A tryptophan sits on a strand of this target, within reach of a binder, and that is where we start. It is large, flat and mostly greasy, and greasy side chains line the strands beside it, along with a lysine. The loops at the edge are different: serines, another lysine and an arginine, which call for polar or charged partners. So the site asks two things of a binder at once.

The target is the gliding motility lipoprotein GldH from Phocaeicola, possibly only one domain of it. The binder is a nanobody, a single antibody domain with three variable loops, CDR1 to CDR3, on a conserved framework. Every structure and every effect on binding described below is computed; nothing here has been measured. Numbering simply counts along each chain as shown.

Target sequence: MKNKWIFCLFSVLFGITGCRNSTVYHTYQPTTERGWLSKDTLYYALPTDILPNNFKLNIGIRHTELYPYKDIWVAVGCKENPAKKDTFHLYLTDQKGRWTSNTTGRLYQCNFDKGNLNLSSQDSTLYIIHLMSDSILTGIHDMGIRLSLPSRVNTEENKK
Starting binder: QVQLQESGGGLVQPGGSLRLSCAASGSISSLGVHGWYRQAPGKQREPVAISLDDDLTFYAEPVKGRFTISRDNAQNKVYLQMNSLKPEDTAVYYCWLQGDNDDDGSWGQGTQVTVSS

This is the structural model for those sequences.
Amino acid sequence: MKNKWIFCLFSVLFGITGCRNSTVYHTYQPTTERGWLSKDTLYYALPTDILPNNFKLNIGIRHTELYPYKDIWVAVGCKENPAKKDTFHLYLTDQKGRWTSNTTGRLYQCNFDKGNLNLSSQDSTLYIIHLMSDSILTGIHDMGIRLSLPSRVNTEENKK
Amino acid sequence: QVQLQESGGGLVQPGGSLRLSCAASGSISSLGVHGWYRQAPGKQREPVAISLDDDLTFYAEPVKGRFTISRDNAQNKVYLQMNSLKPEDTAVYYCWLQGDNDDDGSWGQGTQVTVSS
Repeated sequence: MKNKWIFCLFSVLFGITGCRNSTVYHTYQPTTERGWLSKDTLYYALPTDILPNNFKLNIGIRHTELYPYKDIWVAVGCKENPAKKDTFHLYLTDQKGRWTSNTTGRLYQCNFDKGNLNLSSQDSTLYIIHLMSDSILTGIHDMGIRLSLPSRVNTEENKK
Repeated sequence: QVQLQESGGGLVQPGGSLRLSCAASGSISSLGVHGWYRQAPGKQREPVAISLDDDLTFYAEPVKGRFTISRDNAQNKVYLQMNSLKPEDTAVYYCWLQGDNDDDGSWGQGTQVTVSS
């Protein structure tokens, strides 16, 4: 699949400048077949040529139907800067317990936009851990991090 | 066979502070991964603060900046300092230690925190 830049060219006729995002990193890391241990850290080595930058962060989750909860608590942080971390409460179901994502095959894929993430040139490794009370969390197949660059459109109205 | 006993709950006005303590006893060599959960009436038990065994700490968004988890390894105690309390912090607070494989871990009996004028 080519760079997302193609929709920028495709969009010129429609003027959708505010919808342009450029994905520069998109990687899933698997859990083990036995589950995701609470101490098992999933690491995401970033290419140095995208740093430093202010990215849009998206967290991806692919899970099976056997995941036992409606939600998951995770932390995302930077290995090189321990103060740079956040905790996220992510819902995989609606209030009635129905999965909110559609599946391809056995995996339900969820995506969560989590705002901006400022990384310096030394912040080359991100991580994800789960914060559920389970010592081994079952039903999560893999976890994804996607970093994209915001559009460079004019934003002087009310943005400052 | 680890037993956990919380203390320090009670009634407090909005904006006030409480310090919860959790004493761990029994067959324990270290605190390891531990934390605090809470359950308000009619709601699910939810994590409040989690500390890994290297003291990397994580907080639920509603309490970030107001609550601080800490520990005393010599006494096998875990603490939760709760500042700037709000009525929505009203809940039973549970101390938790992570268990082995497939185990939910050890839980205390809970201590009531009520934030009301």

The tryptophan is the target's W73. In the starting model, the binder's framework residues P47 and A60 cover it. In CDR2, the binder's F58 sits in a pocket made by the target's A75, K85, I129 and L131, with I50 beside it on L131. Framework K64 forms a salt bridge with the target's D86. In CDR3, Q98 hydrogen-bonds to the target's S38. This binder is the first baseline, and each mutant is compared with the best design so far.

The first mutant carries Y to R at position 59, in CDR2. With this change, the affinity of the binder for the target is predicted to fall, so the baseline stands. Y59 lies at the edge of the interface, only lightly touching the target's T87. The mutant's modelled pose is too uncertain to say what R59 does. One inference is that the site misses the aromatic ring.

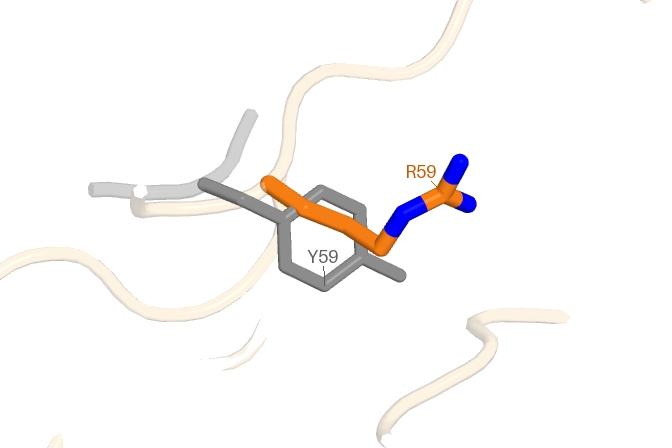
Y to R at position 59, old side chain in gray and new one in orange, with no target residue close enough to be drawn. Dashes in these pictures mark polar contacts in a single prediction; the description keeps to bonds found in a majority of the models.

The next mutant combines F to Y at position 58, in CDR2, with W to F at position 96, in CDR3. Against the baseline, the pair likely loses on binding and is set aside. F58 fills the greasy pocket over A75, K85, I129 and L131, while W96 only grazes the target's S133. The new pose is not reliable enough to read contacts from. Tyrosine adds a polar hydroxyl to a ring in greasy surroundings, which may be a cost, but the two changes cannot be separated here.

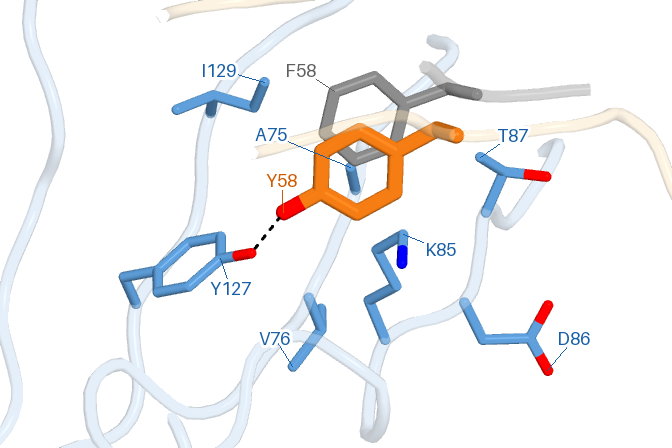
F to Y at position 58, near target residues A75, V76, K85, D86, T87, Y127 and I129.

Now D to T at position 53, in CDR2, together with N to D at position 101, in CDR3. The mutant is scored against the baseline, and its predicted binding is judged worse; the baseline stays. D53 has no lasting contact with the target, and N101 only brushes S135 and I136. With so little to lose at either position, and no dependable pose for the mutant, the contacts do not explain the drop.

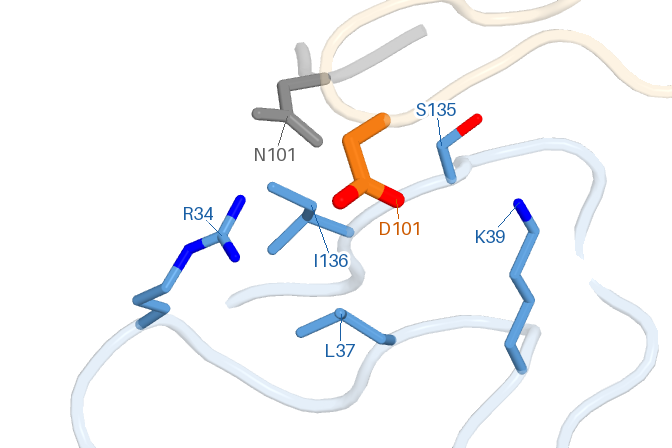
N to D at position 101, near target residues R34, L37, K39, S135 and I136.

The next mutant pairs Y to S at position 59 with Q to E at position 98, so CDR2 and CDR3 both change. For the binder in complex with the target, this is predicted to be an affinity-reducing pair, and it is not kept. Y59 again gives up its light touch on T87, and Q98 its hydrogen bond to S38. The model does not place the new side chains with confidence. Serine, like arginine before it, lacks the aromatic ring, so the ring at 59 may matter, though the change at 98 could equally be responsible.

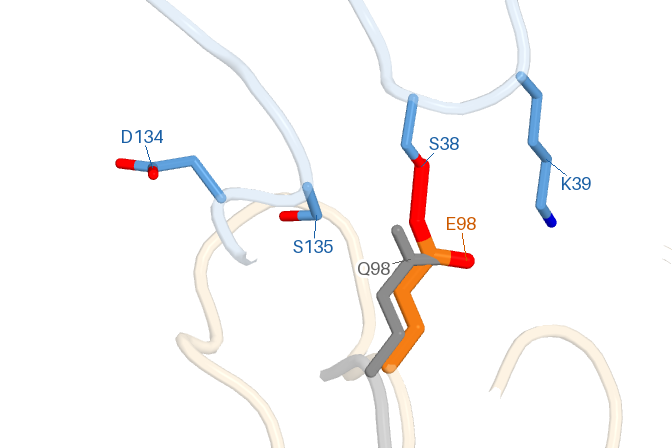
Q to E at position 98, near target residues S38, K39, D134 and S135.

Next come Q to L at position 98 and G to P at position 105, both in CDR3. With these changes, the affinity of the binder for the target is predicted to rise, and the mutant becomes the baseline. Q98's hydrogen bond to S38 is gone; L98 rests against the target's K39 instead. G105 had no lasting contact, whereas P105 lies against S135. Elsewhere, F58 now also reaches T87 and the backbone of D100 hydrogen-bonds to K39, while L56 lets go of K85. Leucine can plausibly lie along the greasy part of a lysine side chain, but the pair shares the credit.

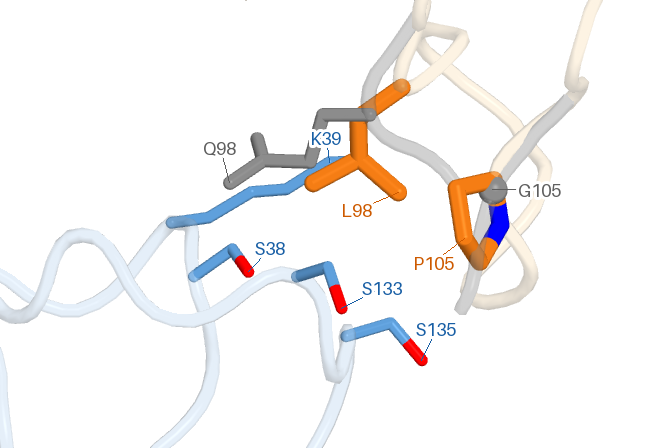
Q to L at position 98 and G to P at position 105, with the old binder laid onto the new pose, near target residues S38, K39, S133 and S135.

Two CDR2 neighbours change next: I to A at position 50 and F to Y at position 58. Against the baseline, the pair likely loses on binding, and by a wide margin, so neither is carried forward. In the baseline I50 covers L131, and F58 touches A75, K85, T87, Y127, I129 and L131. No trustworthy pose shows what replaces those contacts. Alanine removes greasy bulk and tyrosine adds polarity; either could plausibly hurt in this pocket, and the mutant cannot say which does.

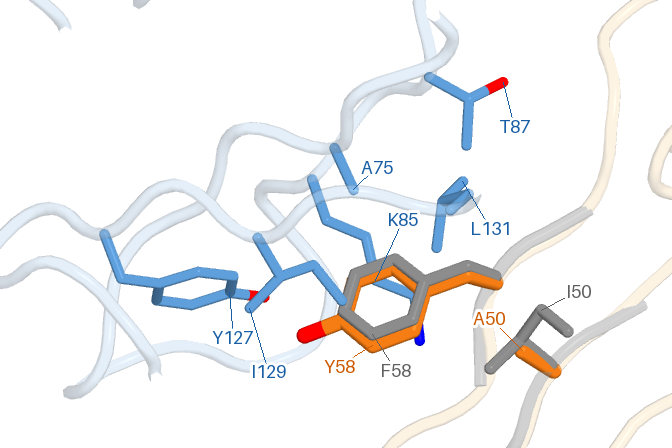
F to Y at position 58 and I to A at position 50, with the variant laid onto the earlier design's pose, near target residues A75, K85, T87, Y127, I129 and L131.

In CDR1, V goes to R at position 33. The mutant is scored against the baseline, and its predicted binding is judged better, so R33 is carried forward. V33 had no steady partner on the target. The R33 side chain packs on S38 and hydrogen-bonds to its backbone, something valine's greasy side chain cannot do. That new bond is a likely contributor. Around it, E46 settles on W73 and L56 regains K85, while F58 gives up T87 and L131.

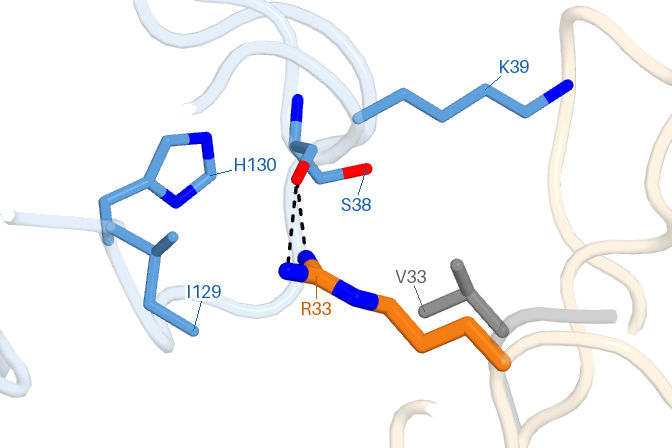
V to R at position 33, near target residues S38, K39, I129 and H130.

Position 58 changes alone this time, F to M. For the binder in complex with the target, this is predicted to be a strongly affinity-reducing change, and F58 stays. Phenylalanine touches A75, K85, Y127 and I129; methionine touches W73 and T87 instead. The framework's Y37 also loses its packing on M132 and its hydrogen bond to that residue's backbone. D104 gains a hydrogen bond to S135, but the backbone of D103 loses its own. Methionine is greasy but not aromatic, so the inference is that the pocket needs the flat ring.

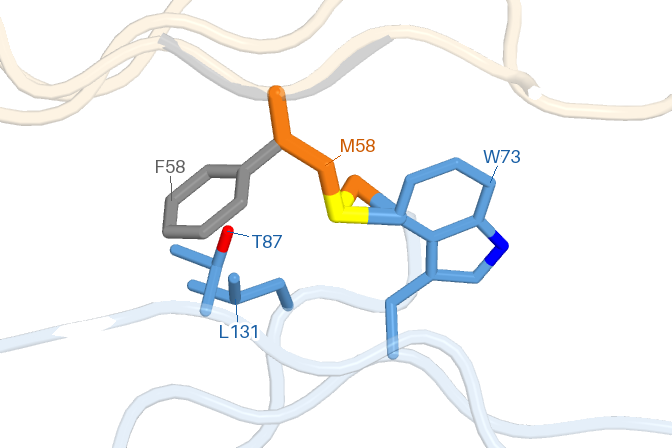
F to M at position 58, with the old binder laid onto the new pose, near target residues W73, T87 and L131.

Next is I to E at position 50. With this change, the affinity of the binder for the target is predicted to fall, and the baseline is unchanged. E50 still touches L131 and adds W73; F58 regains T87 and L131, and W96 reaches S133. But Y37 loses its hydrogen bonds to the backbones of L131 and M132, as well as its packing on M132. Those losses at Y37 are the likeliest visible reason for the drop.

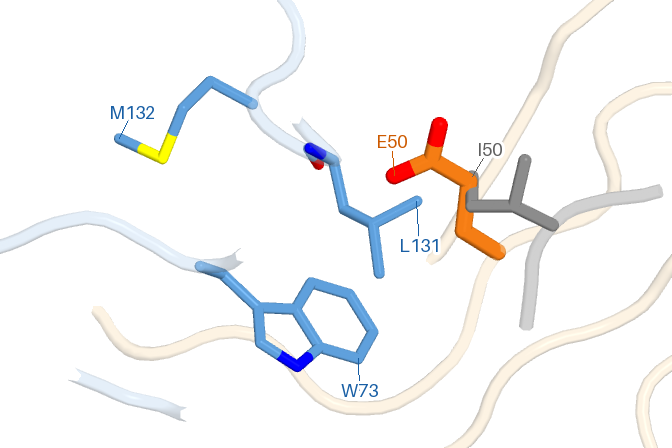
I to E at position 50, near target residues W73, L131 and M132.

The next mutant has R to H at position 33 and N to Y at position 101. Against the baseline, the pair likely loses on binding, so R33 and N101 remain. H33 packs on K39 but no longer hydrogen-bonds to the backbone of S38. Y101, like N101, hardly meets K39. Meanwhile D103 gains a salt bridge with the target's R34, and the binder's E61 is no longer close to the like-charged D86. The lost hydrogen bond may count, but with those gains beside it the contacts explain the result only in part.

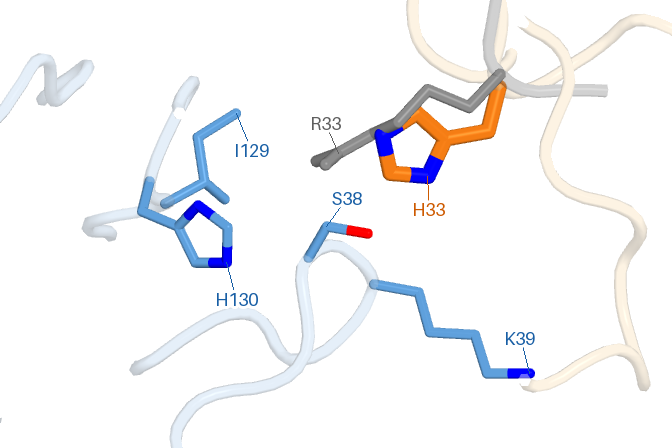
R to H at position 33, near target residues S38, K39, I129 and H130.

Now I to M at position 50 comes with D to N at position 102, in CDR3. The mutant is scored against the baseline, and its predicted binding is judged much worse; nothing is kept. M50 still covers L131, so simple contact there is not the whole story. The backbone of D102 hydrogen-bonds to K39, and N102 loses that bond. Y37 trades the backbone of M132 for that of S133, E46 leaves W73, and F58 regains L131. The weaker hold on K39 may contribute, but the two changes are not separated.

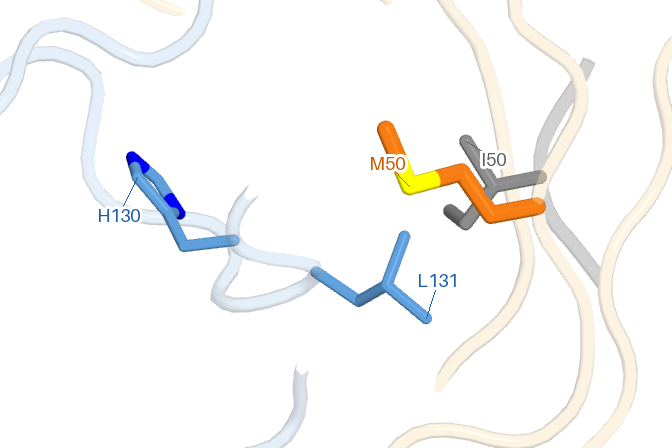
I to M at position 50, near target residues H130 and L131.

R to G at position 33 is combined with L to F at position 52, in CDR2. For the binder in complex with the target, this is predicted to be an affinity-neutral pair, and the baseline is retained. G33 has no side chain to reach S38, and F52 stays on I129 just as L52 did. Also lost are L56's packing on P82 and the backbone hydrogen bond from T57 to K85. In return, R45 packs on S133, F58 on T87, and D103 pairs with R34. Gains and losses plausibly cancel, which tempers any claim that R33 is indispensable.

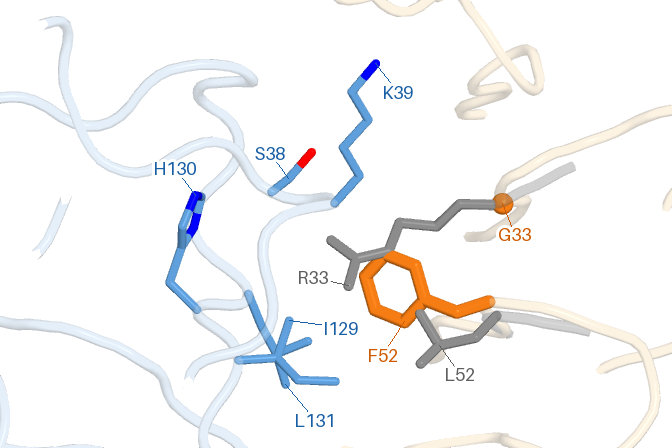
L to F at position 52 and R to G at position 33, near target residues S38, K39, I129, H130 and L131.

T to N at position 57, in CDR2, comes with D to S at position 102. With these changes, the affinity of the binder for the target is predicted to fall, and the baseline holds. N57 keeps the backbone hydrogen bond to K85. S102, however, has no steady contact, and the backbone of D100 also lets go of K39. D103 gains its salt bridge with R34, apparently too little to compensate. The loosened grip on K39 is the likelier cause, though the change at 57 cannot be cleared.

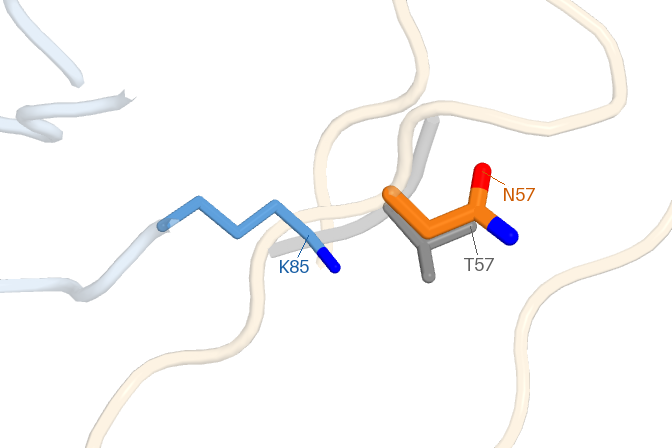
T to N at position 57, near target residue K85.

A subtle one follows: I to L at position 50. Against the baseline, this change likely loses on binding, and heavily, so I50 stays. The two side chains have the same size and greasiness and differ only in where they branch. L50 even keeps L131, and F58 gains T87. What goes is Y37's packing on M132 and its hydrogen bond to that backbone. The inference is that isoleucine's shape suits this spot and helps keep Y37 in place, though the contacts alone hardly account for so large a drop.

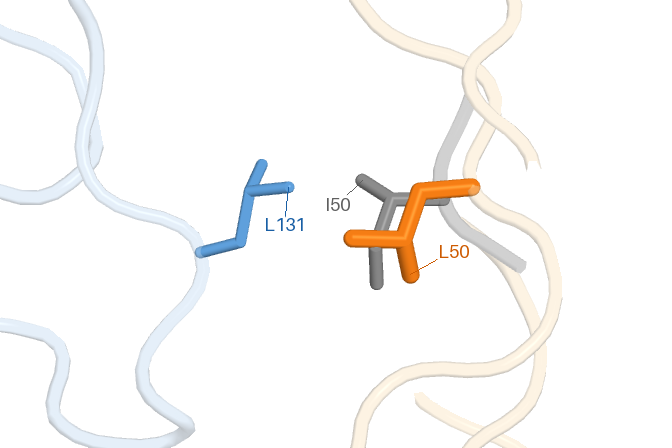
I to L at position 50, near target residue L131.

In CDR3, D goes to T at position 103. The mutant is scored against the baseline, and its predicted binding is judged equivalent, so the baseline is kept. The hydrogen bond to S135 comes from the backbone, and T103 still makes it, which probably explains why the side chain matters little here. Y37 now bonds to the backbone of S133 but leaves M132, Q44 reaches D71, F58 regains L131, and E61 moves clear of D86. The backbone of D100 loses K39.

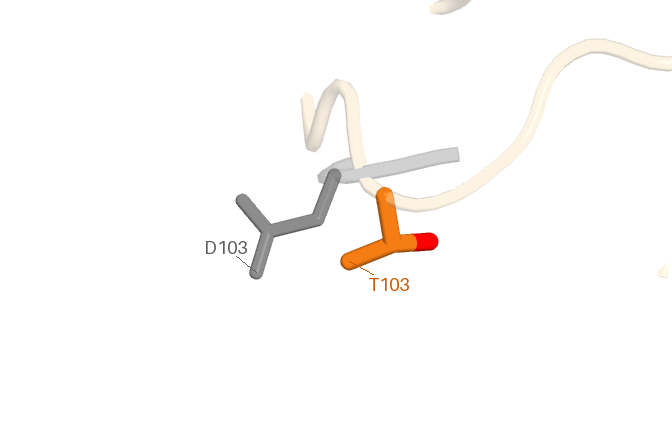
D to T at position 103, with no target residue close enough to be drawn.

The last mutant joins T to I at position 57 with N to D at position 101. For the binder in complex with the target, this is predicted to be an affinity-enhancing pair, and both changes are carried forward. I57 keeps the backbone hydrogen bond to K85, and D101 still only skims K39. Around them, R33 packs on K39, F58 regains T87, and D104 hydrogen-bonds to S135. A negative charge near K39 may help, but N to D at 101 also appeared in an earlier losing pair, so the credit stays undivided.

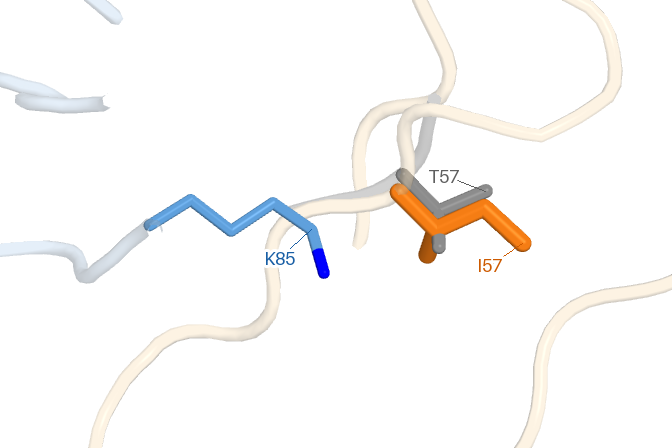
T to I at position 57, near target residue K85.

This last mutant is the best design overall, predicted to bind far better than the starting binder. It differs from the start by R33, I57, L98, D101 and P105.

Final binder: QVQLQESGGGLVQPGGSLRLSCAASGSISSLGRHGWYRQAPGKQREPVAISLDDDLIFYAEPVKGRFTISRDNAQNKVYLQMNSLKPEDTAVYYCWLLGDDDDDPSWGQGTQVTVSS

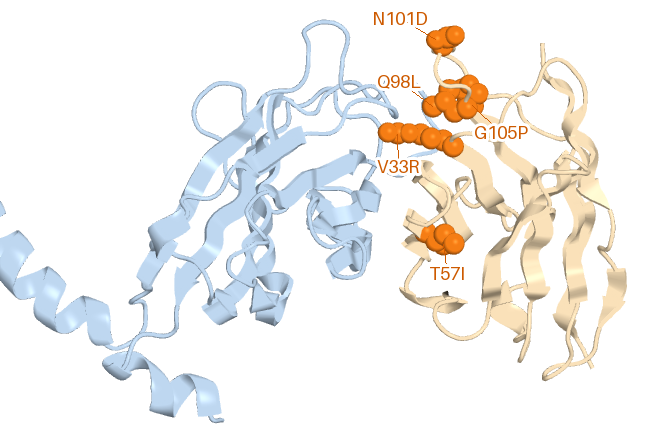
The whole final complex, target in pale blue and binder in pale orange, with the side chains that differ from the start as orange spheres.

What does this target want from a binder? Over the strands, the predictions favor a plain aromatic ring at 58, set among A75, K85, T87, Y127 and I129. Methionine alone costs a great deal there, and tyrosine sits in two losing pairs. At 50 they favor isoleucine itself: glutamate and leucine each lose alone, while alanine and methionine lose in pairs. Keeping L131 covered is not enough; avoid changes that disturb Y37's hold on the loop from L131 to S133. At 59, keep tyrosine: arginine loses alone and serine in a pair.

Along the loops, the predictions favor leucine at 98 against K39 with proline at 105 against S135, known only as a pair. Arginine at 33 helps when added, yet glycine there ties when phenylalanine joins it at 52, so treat it as useful rather than essential. Aspartate at 102 looks worth keeping for its backbone bond to K39, since both replacements lose, though each came with a second change. Position 103 tolerates threonine. Isoleucine at 57 and aspartate at 101 are favored together, with their separate shares unknown.